Target, a cysteine-rich secretory protein family protein from Variovorax sp. 770b2: MAPIAPVAPAAPAVAPATPPATSSTDLPKTAFQQEALDAHNKARAEEGKGLSSLKWSAKLQTDAQAWADQCAFSHQVPAGEGQNLFATSKPTATASEAVHDWMTEKAGYTYGAAGGTCVPGKMCGHYTQVIWQDTTEVGCAVKTCETMKDGISPGTILVCNYSPAGNFIGRPPYRAQ

Starting antibody Fv: VH: QVQLVQSGAEVKKPGSSVKVSCKASGGSLSDFPLSWVRQAPGQGLEWMGWINPGFDKTNYAQKFQGRVIITADESSNTAYMELNSLKSEDTAVYYCAKQTVRLKLHGGQSSSSFLDIWGQGTMVTVSS VL: DIVLTQTPLSLPVSLGDQASISCRSSQSSDLGNGKNKLHWYLQKPGQSPKLLIYKASFRASGVPDRFSGSGSGTDFTLKISRVEAEDLGVYFCSQNVNLNRLTFGAGTKLELK

Structure prediction before any mutation:
């Protein structure tokens, strides 16, 4: 995933505008959606950095589903949202396996307070989005595809969208404790 | 960790068929595509085709289209490659190999597919 | 299909030599410089092939750092900085036609002089 760089000046976020309150009644509707939320929050807790649990967002799930339904292994996301993709040659995919795969990128990541680094030729942006401290919401979708543009055919694509987006260039995923 | 164990060597007459088995352990056959590759004596490697057992989908190299049948039996965790209308030129070691597909988004350029676990090979000799 | 041309077909060496094996593709790989689609396998005498290098330059697990891969576009190279006896065998390059389908070069036999 390519980082999304904000246009804003380099000044530190003094207090980002508080996003509109998300309804506490916005809950996963399916076992898959519950697993996706749980897998993210397990990963965030295990990071040991005091990261808050994410809340589920029906809007992010809807956005993720709309993209998953296109069966394209590429990013398309509304402004202000982050996105992680996972794909497999299997006719099914679980949220746990997607989050596990994204978290394996931690091994190539080196934290830095002015933005971390990733082993050249590797990808770390899925990991950093999962554990992005300032992200508060997640929604995920899965689609079994007979054909998948820019991916494996047949295969299954799993899409998670995040709000606020993480992975700003020059910023760490979490502040040092 | 996945392991692939193939059936034993076979001697066949021209015009007959051979069916080589490939049993997976340490993982489910339905979780990955499986390729078949052959190697004639003293020659290089020749990809024959693959199966994605989870989708029950196959794809064959053009050279083998119409002569090769690749199947999988998920209950026994075993794949099969059948080659029909054998000729002496089909004398070869036949390998099954697990295909690892890495789908990493970076404009599609970081995705890759390679054969990381190979069976021990099955010698098929076609002679009169 | 893509045709992979390996040179040389036979490479006689002494132990401790540097060795260099070339693989040229008939087509540049699609959406980039081809690195993601080009892999190297080693088949030691009497053994099945084993993955050696994937994505042109990444060593598979357990592969010593004397092996290195490089190249882009249509031209790729495998180098061995100091050949050891366990390195003898046939080296194959391979390229994805797509993520399901593979093709192989003819092989380069690394053998003692």
């Amino acid at each position: 995933m390519a980082p999304i760089a904000p246009v804003a000046p380099a000044a530190p976020a003094v207090a980002p505008a508080t996003p509109p309150a998300t309804s506490s009644t916005d809950l996963p509707k399916t076992a898959f959606q519950q697993e996706a939320l749980d897998a993210h929050n397990k990963a965030r807790a295990e990071e040991g950095k005091g990261l808050s649990s994410l809340k589920w967002s029906a809007k992010l799930q809807t956005d993720a589903q709309a993209w998953a339904d296109q069966c394209a292994f590429s990013h398309q996301v509304p402004a202000g949202e982050g996105q992680n993709l996972f794909a497999t040659s299997k006719p099914t995919a679980t949220a746990s396996e997607a989050v596990h795969d994204w978290m394996t990128e931690k091994a190539g990541y080196t934290y830095g307070a002015a933005g971390g680094t990733c082993v050249p030729g590797k990808m770390c942006g899925h990991y950093t989005q999962v554990i992005w401290q300032d992200t508060t919401e997640v929604g995920c979708a899965v689609k079994t595809c007979e054909t998948m543009k820019d991916g494996i055919s047949p295969g299954t694509i799993l899409v998670c969208n995040y709000s606020p987006a993480g992975n700003f260039i020059g910023r760490p995923p979490y502040r040092a404790q | 960790q996945v392991q692939l164990v193939q059936s034993g060597a076979e001697v066949k007459k021209p015009g007959s068929s051979v069916k080589v088995s490939c049993k997976a352990s340490g993982g489910s056959l339905s979780d990955f595509p499986l390729s078949w590759v052959r190697q004639a004596p003293g020659q290089g490697l020749e990809w024959m085709g693959w199966i994605n057992p989870g989708f029950d989908k196959t794809n064959y190299a053009q050279k083998f289209q119409g002569r090769v049948i690749i199947t999988a039996d998920e209950s026994s965790n075993t794949a099969y490659m059948e080659l029909n209308s054998l000729k002496s030129e089909d004398t070869a070691v036949y390998y099954c190999a697990k295909q690892t597909v890495r789908l990493k988004l970076h404009g599609g350029q970081s995705s890759s597919s390679f054969l990381d676990i190979w069976g021990q090979g099955t010698m098929v000799t076609v002679s009169s | 299909d893509i045709v992979l041309t390996q040179t040389p077909l036979s490479l006689p060496v002494s132990l401790g030599d540097q060795a260099s094996i070339s693989c040229r593709s008939s087509q540049s790989s699609d959406l980039g410089n081809g690195k993601n689609k080009l892999h190297w396998y080693l088949q030691k005498p009497g053994q099945s092939p084993k993955l050696l290098i994937y994505k042109a330059s990444f060593r598979a697990s357990g592969v010593p750092d004397r092996f290195s891969g490089s190249g882009s576009g249509t031209d790729f190279t495998l180098k061995i900085s100091r050949v050891e006896a366990e390195d003898l065998g046939v080296y194959f390059c391979s390229q994805n036609v797509n993520l399901n389908r593979l093709t192989f070069g003819a092989g380069t036999k690394l053998e003692l002089k």

Binder residues are marked HC (heavy chain) or LC (light chain) and numbered sequentially along each chain; unmarked residues belong to the target. All structures and binding effects here were computed, not measured.

The site combined a strand (L85 to T88), neighbouring loops and helical residues including acidic D101 and E105. Initially, CDR-H3 lay against F73, L85 and I152, CDR-H2 covered P91 and P154, and the light chain reached G121 and I152.

## Trial 1

HC K104S with LC N100W was predicted to be very harmful. CDR-H3 HC K104 had formed salt bridges with D101 and E105, which serine cannot make, while CDR-L3 LC N100 had rested against I152. The variant could not be placed reliably, leaving lost charge and added bulk as possible causes.

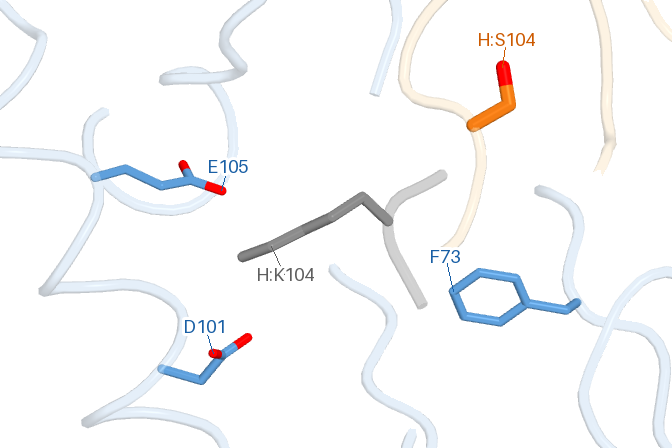
HC K104S near F73, D101 and E105, overlaid on the earlier pose, with the old side chain gray, the new orange and target residues blue. These views use one predicted model apiece and draw its polar contacts as dashes; a bond that most other predictions lack is treated as absent in the text.

## Trial 2

HC G54D with HC L105H gave a much poorer predicted binder. CDR-H2 HC G54 had grazed P91, and CDR-H3 HC L105 had nestled among F73, S74, H75 and L85. No dependable pose emerged, but both replacements brought polar groups toward partly nonpolar surfaces.

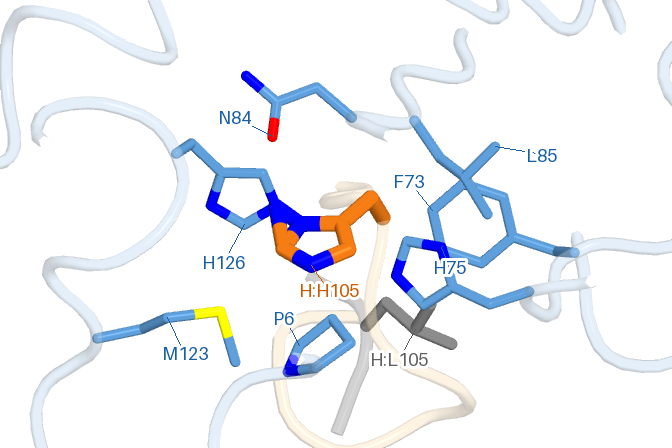
HC L105H with F73, H75, L85 and H126.

## Trial 3

Predicted affinity was lower with HC G54A and HC L105M. Alanine met P91 more fully and methionine kept leucine's partners, although LC F58 lost K122. These contacts did not clearly explain the decline.

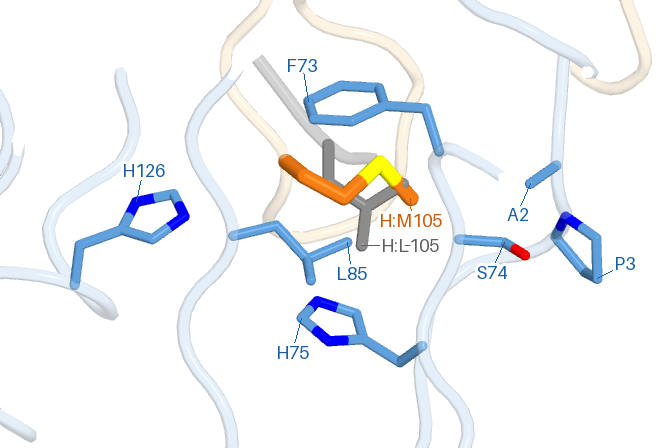
HC L105M with F73, S74, H75 and L85.

## Trial 4

HC S30A with LC L99K lowered predicted affinity sharply. CDR-H1 HC S30 had only brushed K90, whereas CDR-L3 LC L99 had covered G151 and I152. A charge may have suited that nonpolar patch poorly, though the variant's pose was too uncertain to tell.

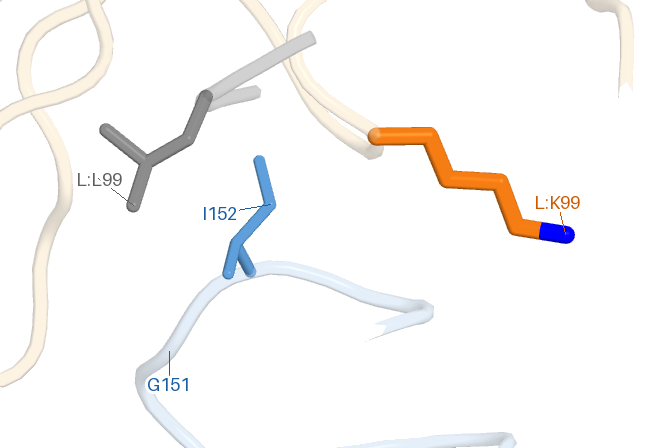
LC L99K beside G151 and I152, overlaid on the earlier pose.

## Trial 5

HC V101D with LC L31D was predicted to be helpful, and the pair became the current lead. In CDR-H3, HC D101 gave up valine's contact with I152 but hydrogen-bonded through its backbone to T88 and the S89 backbone. HC D31, HC R102 and HC K104 also gained contacts, suggesting a better-seated heavy chain. This may have outweighed placing CDR-L1 LC D31 near the like-charged D150, which leucine had merely skimmed.

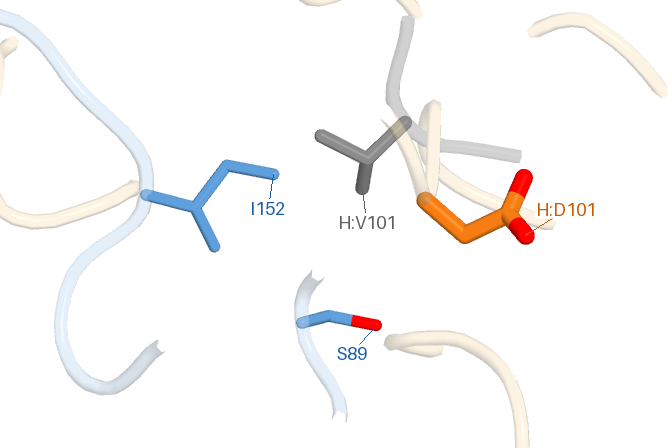
HC V101D with S89 and I152.

## Trial 6

HC T100F with HC Q109F, both in CDR-H3, produced a far poorer predicted binder. Threonine had lightly touched I152 and glutamine had leaned on M123. Neither phenylalanine held a lasting contact, so the rings apparently added bulk without finding a partner.

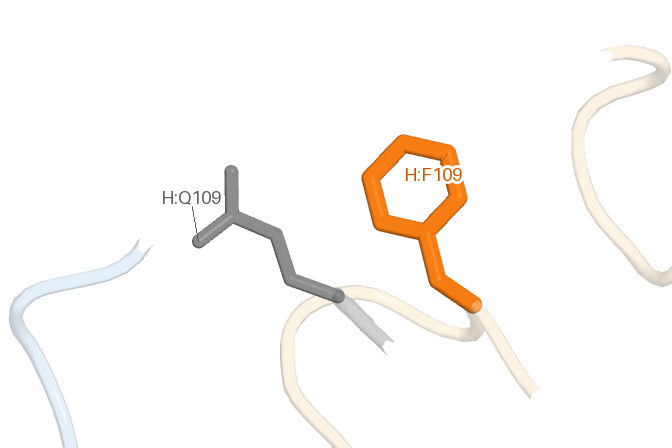
HC Q109F, with the old binder overlaid on the new pose and no target residue close enough to draw.

## Trial 7

With HC H106Q, HC F114G and LC N98E, predicted affinity was higher, and all three were carried forward. CDR-H3 HC Q106 exchanged histidine's contacts with H126 and N167 for a hydrogen bond to the G125 backbone. The other two positions had no stable target contact before or after. HC W50 gained P154 and HC T100 gained I152, while HC L105 and LC F58 lost contacts. No single mutation could be credited.

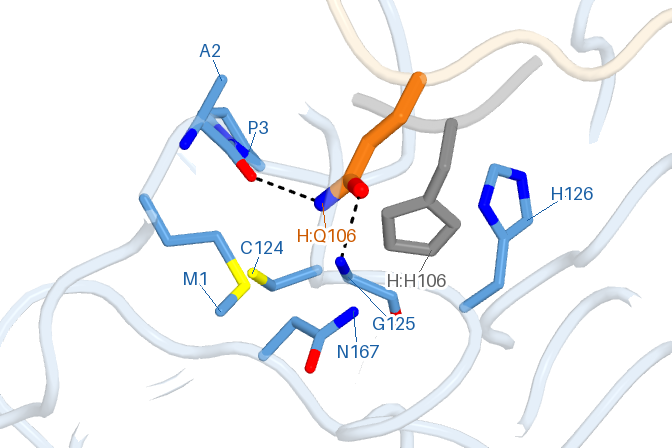
HC H106Q with C124, G125, H126 and N167.

## Trial 8

HC F55L with HC D101Y was predicted to be strongly harmful. The CDR-H2 ring of HC F55 had spanned K90, P91, T144, P154 and G155, and HC D101 had bonded to T88 and S89. No credible pose was found; leucine may have covered too little, or tyrosine may have displaced the loop.

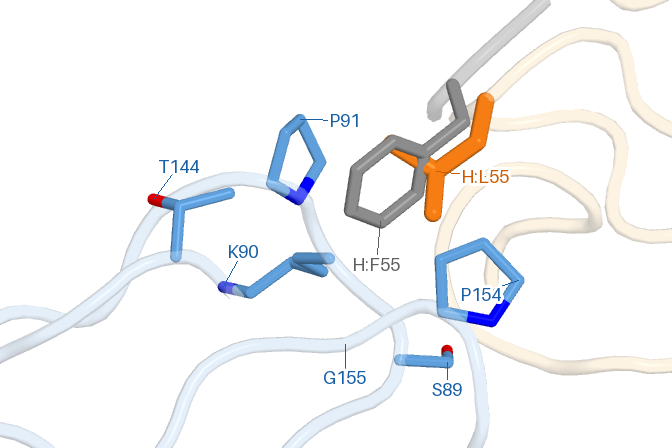
HC F55L with K90, P91, T144, P154 and G155.

## Trial 9

HC P53S with HC L103R left predicted affinity much lower. CDR-H2 position HC 53 made no lasting target contact either way. In CDR-H3, arginine kept leucine's contacts with F73 and I152 and its backbone bond to A87, but lost G151. A charge between hydrophobic side chains was plausibly costly, as was removing proline's rigidity.

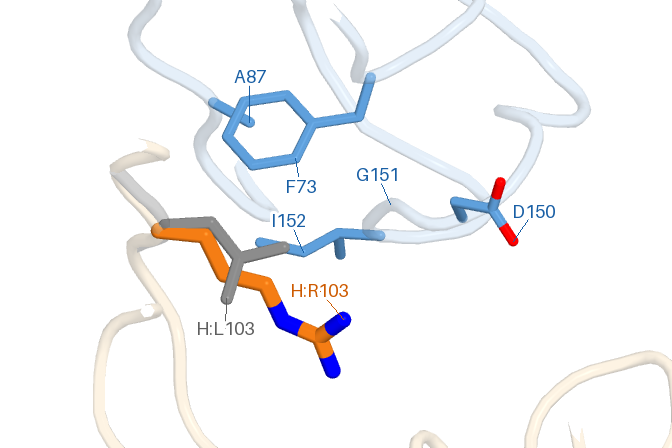
HC L103R with F73, A87, G151 and I152.

## Trial 10

Combining HC G54W, HC R102M and HC L103F made a much poorer predicted binder. Tryptophan reached K90 and P91, and phenylalanine traded G151 for A87. Methionine kept F86 and met E97, but lost arginine's salt bridge to D101. HC D31 also lost its bond to S89, so extra nonpolar contact apparently failed to repay the polar losses.

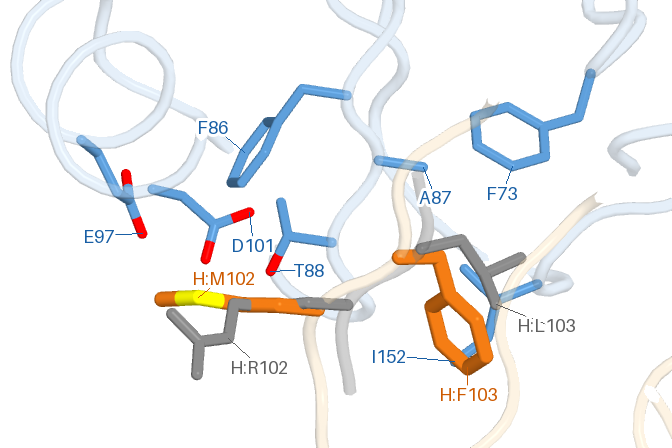
HC L103F and HC R102M with F73, F86, A87, E97, D101 and I152.

## Trial 11

HC F55I with HC Q106V was predicted to be very harmful. Isoleucine retained only P91 and P154 from the ring's broad footprint. Valine touched M123, G125 and H126 but lacked glutamine's hydrogen bond to G125. Either loss could have mattered.

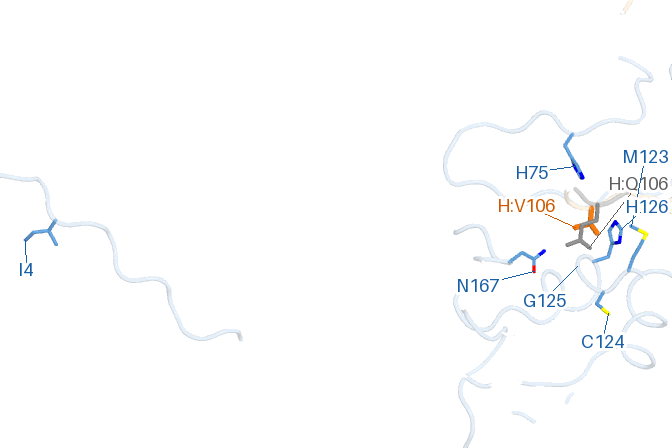
HC Q106V with M123, C124, G125 and H126.

## Trial 12

Predicted affinity fell with HC T100S and HC L103I. Serine, lacking threonine's methyl group, only grazed S89 and I152. Isoleucine kept leucine's partners and added A87, so the cost may have come from looser contact with I152 or from isoleucine's different branching.

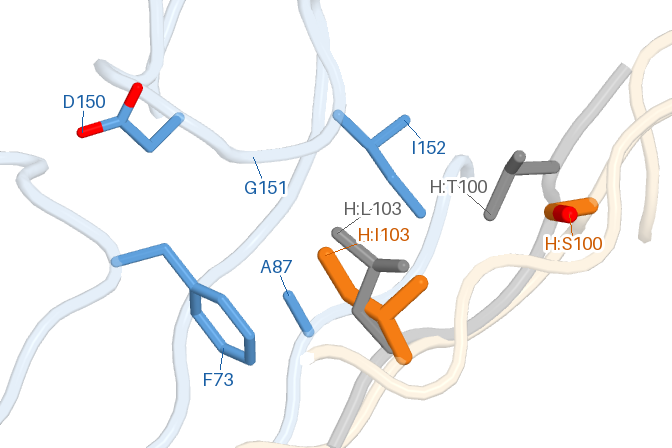
HC L103I and HC T100S with F73, A87, G151 and I152.

## Trial 13

LC S29L with LC G32S, both in CDR-L1, gave a better predicted binder, which became the current lead. Position LC 29 remained without stable target contact. LC S32 hydrogen-bonded to D150 through both backbone and side chain, where glycine had made no lasting contact. A small hydroxyl donor suits a carboxylate and probably helped, although it was not tested alone.

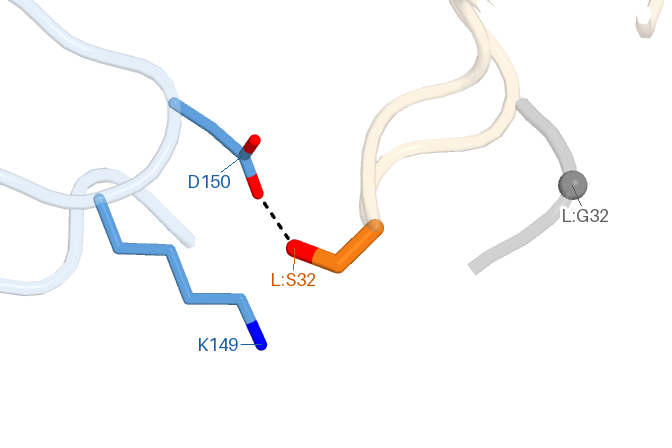
LC G32S with K149 and D150, the old binder overlaid on the new pose.

## Trial 14

HC R102I with HC L103G reduced predicted affinity greatly. Isoleucine still met F86. Glycine preserved the backbone bond to A87 but abandoned F73, G151 and I152, and HC N52 lost its bond to S89. Backbone pairing without the hydrophobic side chain seemed insufficient.

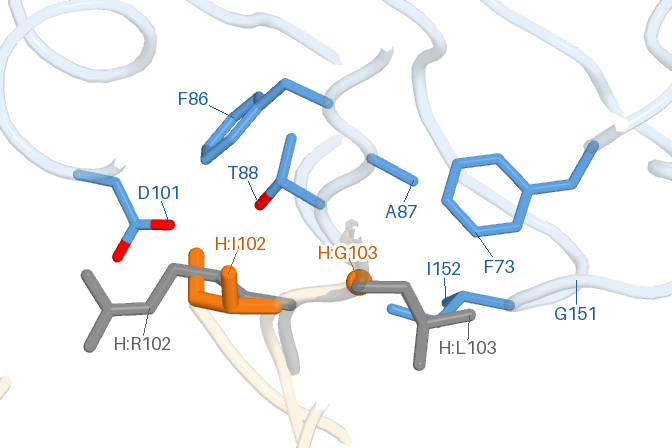
HC L103G and HC R102I with F73, F86, A87, G151 and I152.

## Trial 15

HC F32S with HC L105I yielded a far poorer predicted binder. In CDR-H1, serine bonded through its backbone to S89, which phenylalanine had only brushed. Isoleucine lost S74 but kept its backbone bonds to H75 and H126. HC D101 lost its bonds to T88 and S89, suggesting an unfavorable rearrangement despite new CDR-H2 contacts.

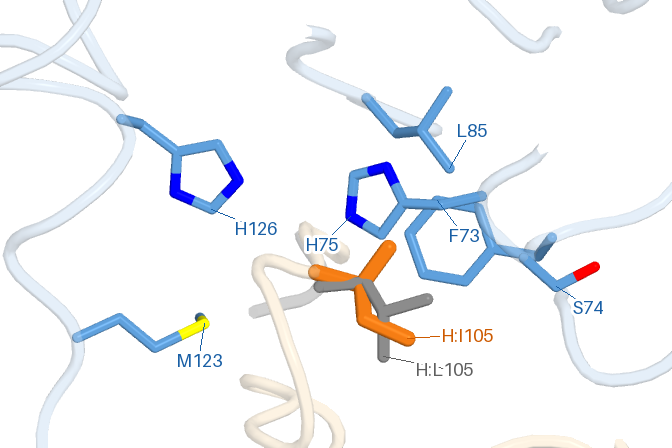
HC L105I with F73, S74, H75, L85 and H126.

## Trial 16

LC D31W with LC N33F was predicted to be harmful. LC D31 had touched D150, and neighbouring LC N33 had contacted S74 and bonded to the F73 backbone. Neither aromatic replacement stayed engaged. LC S32 lost its backbone bond to D150 and LC K37 its salt bridge there, probably outweighing any relief of charge repulsion.

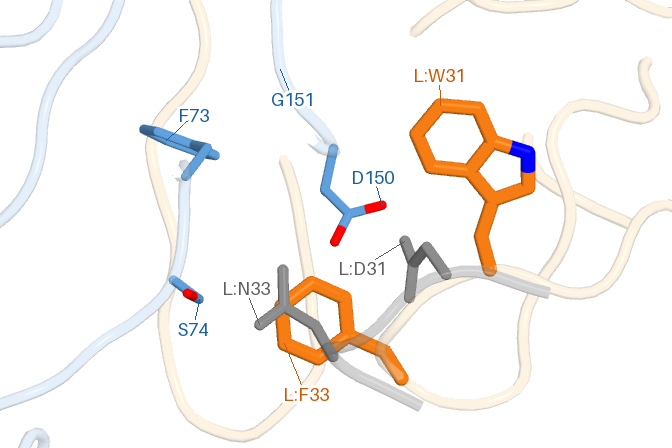
LC N33F and LC D31W with F73, S74, D150 and G151.

## What the predictions favor

The best design came from trial 13: VH: QVQLVQSGAEVKKPGSSVKVSCKASGGSLSDFPLSWVRQAPGQGLEWMGWINPGFDKTNYAQKFQGRVIITADESSNTAYMELNSLKSEDTAVYYCAKQTDRLKLQGGQSSSSGLDIWGQGTMVTVSS VL: DIVLTQTPLSLPVSLGDQASISCRSSQSLDDSNGKNKLHWYLQKPGQSPKLLIYKASFRASGVPDRFSGSGSGTDFTLKISRVEAEDLGVYFCSQNVELNRLTFGAGTKLELK

It carried HC V101D, H106Q and F114G, plus LC S29L, L31D, G32S and N98E. Its predicted affinity was far higher than the starting design's, and its interface was modelled with confidence.

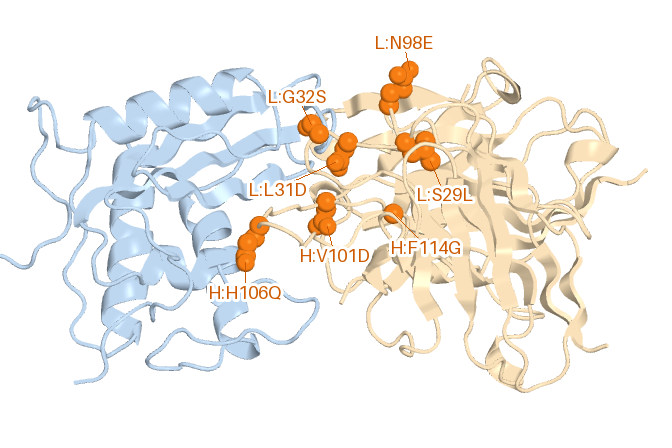
The final complex, target pale blue and binder pale orange, with changed side chains as orange spheres.

Since mutations were always combined, preferences at single positions remain inferences. The predictions favor a CDR-H3 whose backbone bonds to A87, T88 and S89, with aspartate at HC 101. They favor leucine at HC 103 between F73 and I152, leucine at HC 105 against H75 and L85, and lysine at HC 104 facing D101 and E105. Around this core, they favor phenylalanine at HC 55 over P91 and P154, glutamine at HC 106 bonding to the G125 backbone, and a polar CDR-L1, with LC S32 and LC K37 engaging D150 and LC N33 reaching F73.

They disfavor positive charge against I152, shrinking HC F55, removing the HC L103 side chain, and replacing polar contacts with aromatic bulk. Even conservative substitutions of the two CDR-H3 leucines appeared only in poorer predicted binders.